User: The target is a multi-sensor hybrid histidine kinase from Halomonas: MTLPLESLREFDIDAGLVYADGDQELYLEVLAMFHEQLTTEFAGLPQRLRTDITTDLARQAHTLKGSASSVGATHIAAAAQVIDQQIKEGKTSLEVELLDRLHASIQSALHELNSVL

The starting binder is an antibody Fv: VH: QVQLQESGPGLVKPSETLSLTCTVSGGSTNFRKFEWTWIRQSPGKGLEWIGHIDLGGLTYYNPSLKSRLTISIDTSKTQFSLKLSSVTAADTAIYYCVRKKLLTTDDIWGQGTMVTVSS VL: DIQMTQSPSSLSASVGDRVTITCQASQDVGEDLNWYQQKPGKAPKLLIYDIDNLETGVPSRFSGSGSGTDFTFTISSLQPEDIATYFCQHDGPQSSAFGGGTKVEIK

Predicted structure:
């Protein structure tokens, strides 16, 4: 049985519904797209960010911040925001705790998305 | 590779309806992953957003064109269309279709098609 | 409805000069502010998205900054291949608008 959207802890449903024009069926489609991003474009991103920060890695971190904010993935968005800001400030290495937080948030979000999609 | 191609008559008489089609090749059959946009550019002027269709099929139009404008998608033909009624010389422009993947900055522009409104 | 006021409408500068273009939104546009380059006969090309992020393959001499309603696009050292018209764009979920453009020429 699929869990109701209101049971999701990694997602602010009200915020995500604004992006989906208040349409719950459309929001599920947007969540499915975000799930795909997390398993393809952003796969292993917290681990890849432990290396030298390339222009492509910087772009991926910024895109994750924007995508997560749009769908209401507040924990991912918050961690990605700090990462995005630090990269733009010129940091060449990121704190392990920050990257571990991002990783945990992504895994928790993936777990929840698998239960509703 | 996804490609967009605008097509339609290059010359339209004043007061008639301008009709353009954007044909998509190499793309997904699920149009719900994308936002579809029309943009035009008059010779010597800047770019003007005409309107777009979001995932849910909701249309958003430039207020200056809204009363004359219809944008639609035909998923069976993989086509995105524009109709602009009651055209004048002010509607002479290069018309572009643009596809934007949702949740990304990745957009793809057509080559553009010139439309002239003249007697 | 959001209007974008871009200035100047044209400018001339020498190779190596710093070029600055500004864009003002009629209301707060958040981070939904992009910059495009258009060369004659070509479709616009995205250079900078979400205020200050360079698109893939764009040289580092291009940059963006700003917040709220006031935004700046900079070419740190103008090159001959940068002759083009530049546009800012607000691209929101329910509407979009372009600035009037800035034609950049070499003296």
């Amino acid at each position: 049985m699929t869990l109701p959207l209101e049971s999701l802890r990694e997602f602010d449903i009200d915020a995500g519904l604004v992006y989906a024009d208040g349409d719950q069926e459309l929001y599920l489609e947007v969540l499915a797209m975000f799930h795909e991003q997390l398993t393809t474009e952003f796969a292993g991103l917290p681990q890849r960010l432990r290396t030298d920060i390339t222009t492509d890695l910087a772009r991926q971190a910024h895109t994750l911040k924007g995508s997560a904010s749009s769908v209401g993935a507040t924990h991912i968005a918050a961690a990605a925001q700090v990462i995005d800001q630090q990269i733009k400030e010129g940091k060449t290495s990121l704190e392990v705790e920050l990257l571990d937080r991002l990783h945990a948030s992504i895994q928790s979000a993936l777990h929840e998305l698998n239960s509703v999609l | 590779q996804v490609q967009l191609q605008e097509s339609g008559p290059g010359l339209v008489k004043p007061s008639e309806t301008l009709s353009l089609t954007c044909t998509v090749s190499g793309g997904s059959t699920n149009f719900r992953k994308f936002e579809w946009t029309w943009i035009r550019q008059s010779p010597g002027k800047g770019l003007e957003w005409i309107g777009h269709i979001d995932l849910g099929g909701l249309t958003y139009y430039n207020p200056s064109l809204k009363s004359r404008l219809t944008i639609s998608i035909d998923t069976s033909k993989t086509q995105f269309s524009l109709k602009l009624s009651s055209v004048t010389a002010a509607d002479t422009a290069i018309y572009y279709c643009v596809r934007k993947k949702l949740l990304t900055t990745d957009d793809i522009w057509g080559q553009g098609t010139m439309v002239t409104v003249s007697s | 409805d959001i209007q974008m006021t871009q200035s100047p409408s044209s400018l001339s500068a020498s190779v190596g000069d710093r070029v600055t273009i500004t864009c003002q939104a009629s209301q707060d546009v958040g981070e939904d502010l992009n910059w495009y380059q258009q060369k004659p006969g070509k479709a616009p090309k995205l250079l900078i998205y979400d205020i200050d992020n360079l698109e893939t393959g764009v040289p580092s001499r291009f940059s963006g900054s700003g917040s709220g309603t006031d935004f700046t696009f900079t070419i740190s050292s103008l090159q001959p291949e940068d002759i083009a018209t530049y546009f800012c764009q607000h691209d929101g979920p329910q509407s979009s608008a372009f600035g009037g453009g800035t034609k950049v020429e070499i003296k």

Expert: All structures and binding effects here come from computer modelling, with nothing measured in the laboratory.

User: With each chain numbered sequentially, what does heavy Leu102Asp do?

Expert: Heavy Leu102, in CDR-H3, rests against the target's Tyr19 and Met33. The mutation is expected to reduce affinity, so the starting design remains the parent. No reliable pose emerges, leaving the new contacts unknown, but a charged carboxylate probably suits these largely nonpolar neighbours poorly.

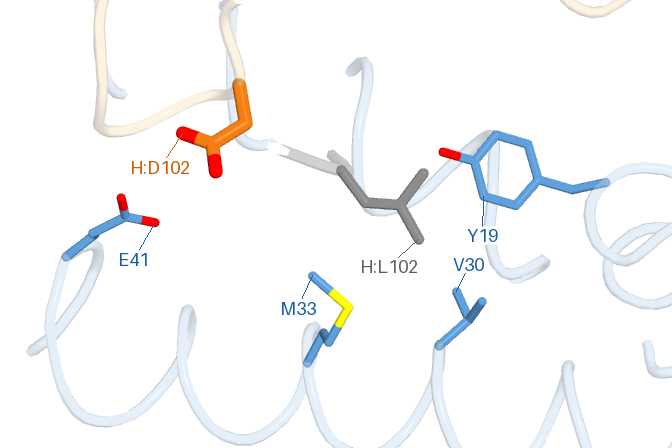
Heavy Leu102Asp is overlaid on the parent's pose, with the old side chain gray, the new one orange, and target Tyr19, Val30, Met33 and Glu41 blue. The close-ups each come from a single predicted structure, whose polar contacts are dashed; only those that persist from model to model count as bonds in the text.

User: What about heavy Leu58Val + light Tyr49Asp?

Expert: Heavy Leu58, in CDR-H2, lies against target Asp21, while light Tyr49, in the framework, only grazes target Arg59, His62 and Thr63. Computed binding stays about level, and neither mutation is kept. Valine hardly reaches Asp21, whereas the new aspartate forms a salt bridge with Arg59. A loss and a gain may cancel, though this design cannot separate them.

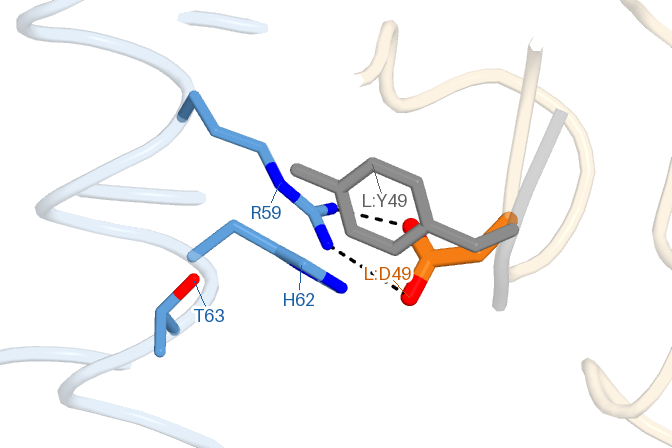
Light Tyr49Asp is shown with target Arg59, His62 and Thr63.

User: How does heavy Gly57Asp fare?

Expert: Heavy Gly57, in CDR-H2, has no consistent contact with the target. Aspartate is predicted to boost binding greatly, and this design becomes the parent. Asp57 settles against target Leu26, heavy Leu55 gains target Val30, and heavy Leu58 gains target Ala20 and Leu26. Heavy Asp54 also no longer sits close to the like-charged target Asp21. Replacing a flexible glycine may favor a loop shape that fits better, so the benefit need not come from the charge.

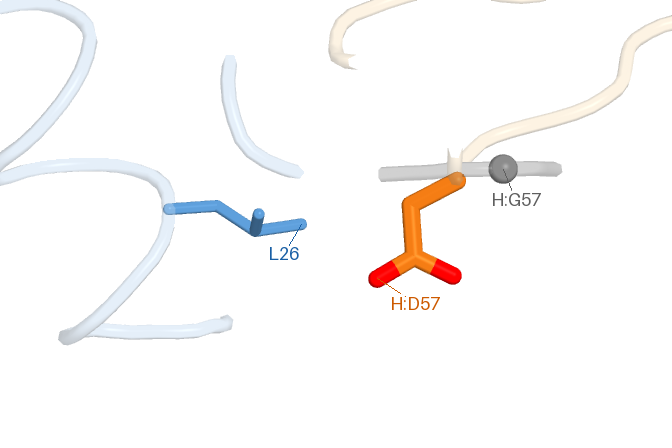
Heavy Gly57Asp appears beside target Leu26.

User: What happens with heavy Leu103His?

Expert: Heavy Leu103, in CDR-H3, nestles among target Tyr19, Val30, Met33, Phe34, Gln37 and Val71, with a backbone hydrogen bond to Ser67. Predicted affinity is essentially unchanged, and the parent stays. Histidine hydrogen-bonds to target Tyr19 and Ser70 and lies against Tyr19, Gly66 and Ser67. Heavy Arg32 picks up target Met33 as heavy Leu102 loses it, and heavy Leu55 reaches Tyr19. The new contacts seem to compensate for the lost hydrophobic ones.

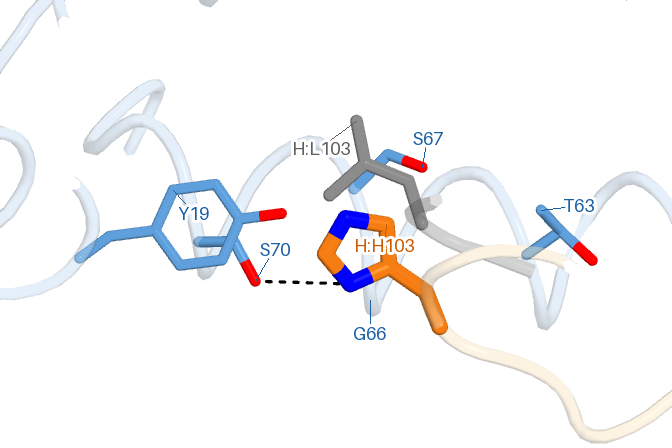
Heavy Leu103His is shown with target Tyr19, Thr63, Gly66, Ser67 and Ser70, with the parent overlaid on the new pose.

User: And heavy Leu55Val?

Expert: Heavy Leu55, in CDR-H2, touches target Leu26 and Val30. Computed binding goes down sharply, so leucine stays. The variant cannot be placed with confidence, which makes any explanation tentative. Valine is also hydrophobic, but it is shorter and branches nearer the backbone, so it may fail to reach this helix.

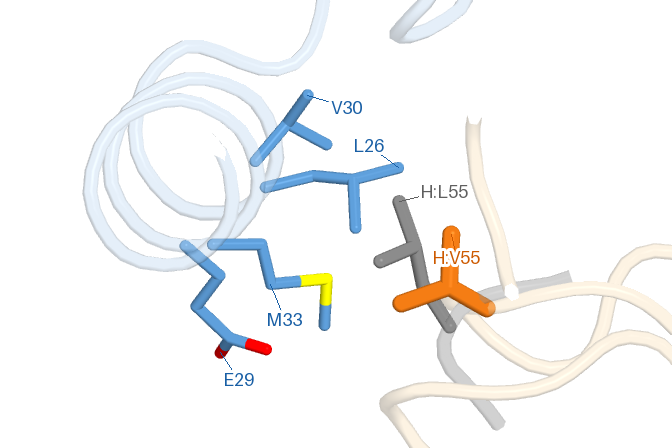
Heavy Leu55Val is drawn with target Leu26, Glu29, Val30 and Met33.

User: What does light Tyr49Leu do?

Expert: In the current parent, light Tyr49 hydrogen-bonds to target Arg59 and leans on both Arg59 and His62. Leucine is predicted to diminish binding and is dropped. It only brushes His62, and the salt bridge from light Glu55 to Arg59 disappears too. Since aspartate is tolerated in the earlier paired design, this position may prefer a polar group able to engage Arg59.

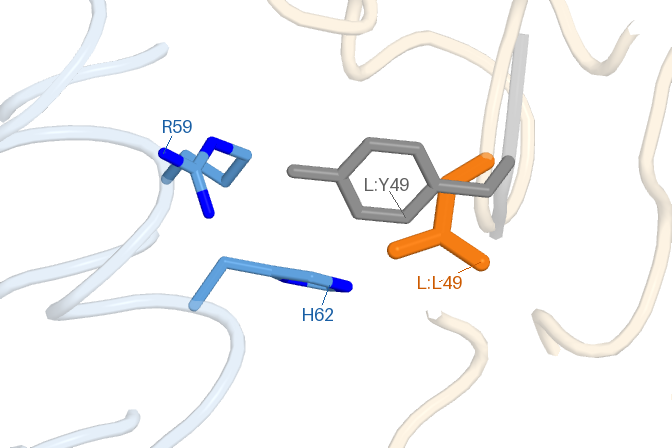
Light Tyr49Leu appears with target Arg59 and His62.

User: How about heavy Phe34Tyr + light Pro93Ser?

Expert: Neither heavy Phe34, in CDR-H1, nor light Pro93, in CDR-L3, makes lasting contact with the target. Computed binding hardly moves, and the parent is retained. The replacements make no stable contact either, which probably explains the tolerance.

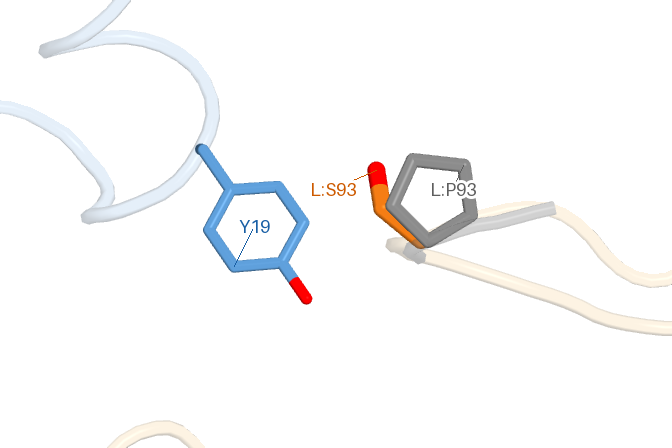
Light Pro93Ser is shown with target Tyr19.

User: What follows from light Asp52Tyr?

Expert: Light Asp52, in CDR-L2, forms a salt bridge with target Lys88. Tyrosine is expected to reduce affinity, so it is not carried forward. It lies against Lys88 and hydrogen-bonds to target Asp84, but these contacts apparently cannot replace the charge pair. Changes elsewhere may contribute: light Glu55 loses its bridge to target Arg59, and heavy Asp57 comes near the like-charged target Asp23.

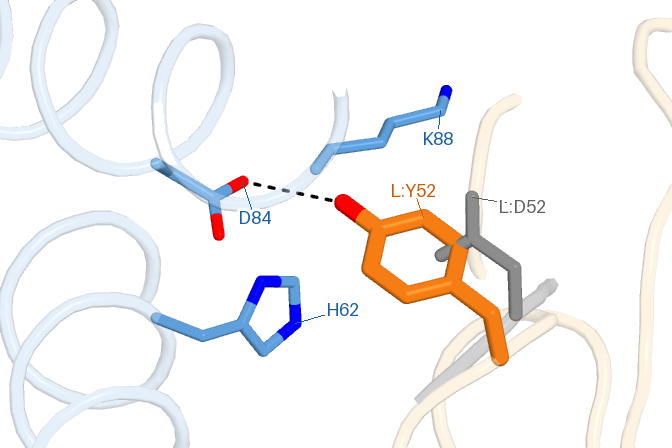
Light Asp52Tyr is drawn with target His62, Asp84 and Lys88.

User: And light Glu55Ile?

Expert: Light Glu55, also in CDR-L2, pairs with the positive charge of target Arg59. Computed binding goes down, and glutamate stays. Isoleucine finds no regular partner on the target, and light Tyr49 loses its hydrogen bond to Arg59. Together with Tyr49Leu, this suggests that the two light chain residues help each other hold the arginine in this parent.

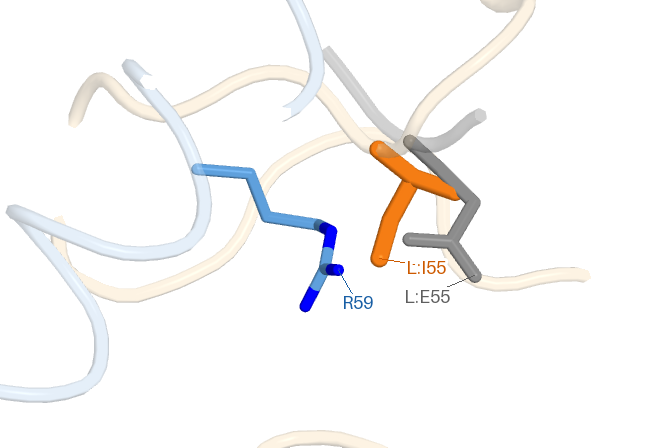
Light Glu55Ile appears with target Arg59.

User: What about heavy Arg32Lys + light Glu31Tyr?

Expert: Both original residues make salt bridges, heavy Arg32 in CDR-H1 with target Glu29, and light Glu31 in CDR-L1 with target Lys65. The pair is predicted to diminish binding substantially and is set aside. Lysine keeps the bridge to Glu29 and rests against it, while tyrosine gives up Lys65 and merely skims target Gln81. The lost bridge is the likelier cause, but neither mutation is modelled alone.

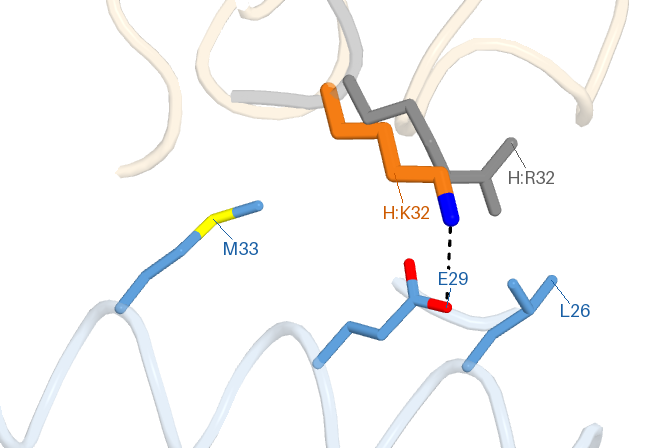
Heavy Arg32Lys is shown with target Leu26, Glu29 and Met33.

User: How does light Asn53Lys turn out?

Expert: Light Asn53, in CDR-L2, sits against target His62. With lysine, computed binding goes down steeply, so the parent stands. The pose is too uncertain to assign contacts. One possibility is that a long, positive side chain crowds His62 and repels the nearby target Lys88.

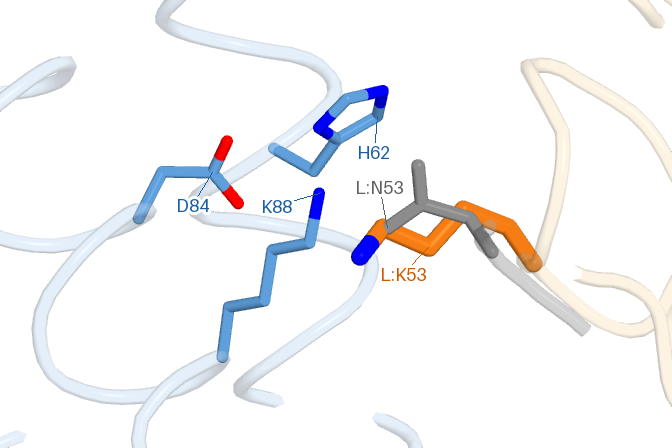
Light Asn53Lys is drawn with target His62, Asp84 and Lys88.

User: What does heavy Thr104Ser + heavy Thr105Val do?

Expert: In CDR-H3, Thr104 just grazes target Gln37, and Thr105 has no persistent contact. The combination is expected to enhance affinity, and both mutations enter the parent. Ser104 makes no consistent contact, while Val105 lightly touches target Arg59. These contacts do not explain the gain, and neither mutation can be credited separately.

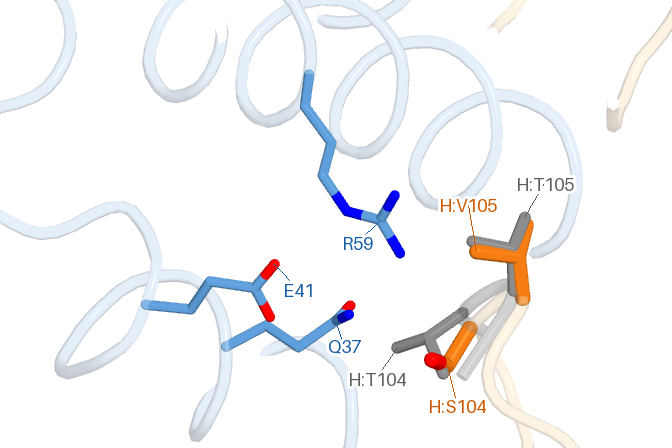
Heavy Thr104Ser + heavy Thr105Val appears with target Gln37, Glu41 and Arg59.

User: And heavy Leu102Phe?

Expert: Heavy Leu102 touches target Tyr19 and Met33 in this parent as well. Phenylalanine is expected to reduce affinity greatly, so leucine is kept. The new residue contacts target Val30 and Met33 and makes a backbone hydrogen bond to Gln37. However, heavy Leu55 loses Val30, heavy Leu58 loses target Ala20 and Asp21, and heavy Asp57 approaches the like-charged target Glu29. The bulky ring may displace CDR-H2. Taken with Leu102Asp, this points to a need for a nonpolar side chain of moderate size.

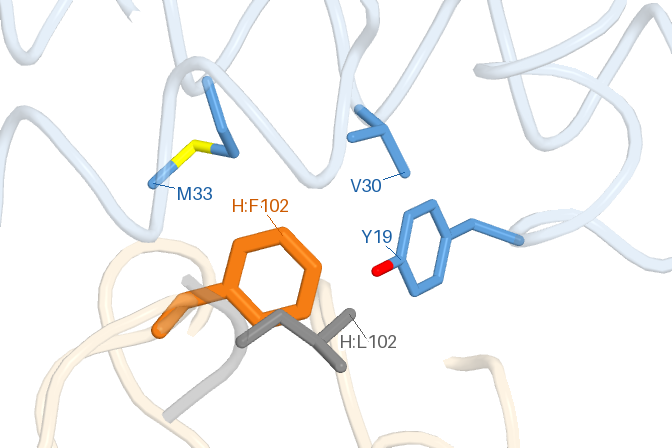
Heavy Leu102Phe is shown with target Tyr19, Val30 and Met33.

User: What happens with heavy Asp54Arg?

Expert: Heavy Asp54, in CDR-H2, has no stable target contact in the parent. Computed binding goes up, and arginine is carried forward. It lies along target Tyr19 and hydrogen-bonds to that residue's backbone. Heavy Leu55 gains target Ala20 and heavy Tyr60 hydrogen-bonds to target Asp21, although light Tyr49 loses its hydrogen bond to target Arg59. Longer reach probably helps, as may a positive charge in the neighbourhood of Asp21.

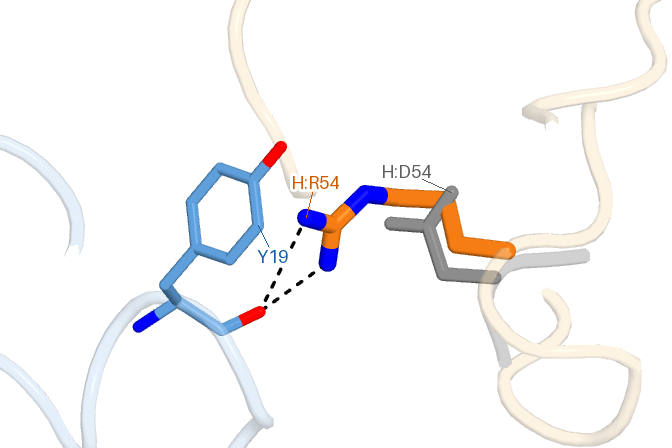
Heavy Asp54Arg is drawn with target Tyr19.

User: Which design is best overall?

Expert: The one carrying Asp54Arg + Gly57Asp + Thr104Ser + Thr105Val, all in the heavy chain, is predicted to bind far better than the start, with a confidently modelled interface.

Its sequence is: VH: QVQLQESGPGLVKPSETLSLTCTVSGGSTNFRKFEWTWIRQSPGKGLEWIGHIRLGDLTYYNPSLKSRLTISIDTSKTQFSLKLSSVTAADTAIYYCVRKKLLSVDDIWGQGTMVTVSS VL: DIQMTQSPSSLSASVGDRVTITCQASQDVGEDLNWYQQKPGKAPKLLIYDIDNLETGVPSRFSGSGSGTDFTFTISSLQPEDIATYFCQHDGPQSSAFGGGTKVEIK

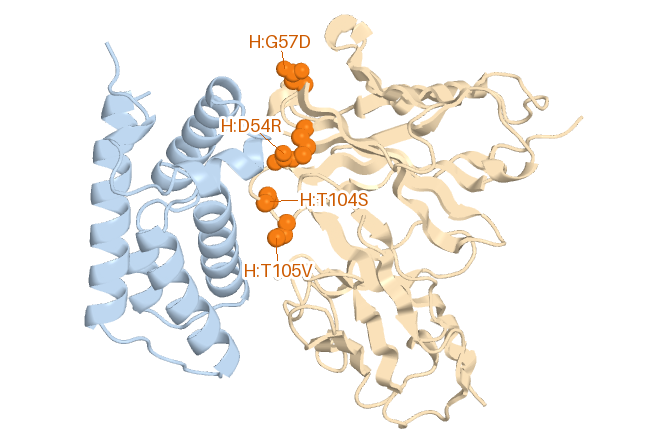
The whole complex shows the target in pale blue and the binder in pale orange, with side chains that differ from the start as orange spheres.

User: What does this target want from a binder?

Expert: The predictions favor leucines at heavy 55, 58, 102 and 103, covering the target's patch around Tyr19, Leu26, Val30 and Met33. Fit appears strict at heavy 55, where valine fares poorly, and at heavy 102, where aspartate and phenylalanine do, while heavy 103 tolerates histidine. Nearby, they favor aspartate over glycine at heavy 57, arginine at heavy 54 to reach Tyr19, and serine with valine at heavy 104 and 105.

Around that patch, the modelled interface relies on complementary charges. Heavy Arg32 and Lys33 meet target Glu29 and Glu36, light Glu31 and Asp52 meet target Lys65 and Lys88, and light Glu55 and heavy Asp106 share target Arg59. Light Tyr49, Asp50 and Asn53 surround target His62. The predictions argue against trading the light chain's salt-bridging acids for uncharged residues, and against leucine at light 49 or lysine at light 53.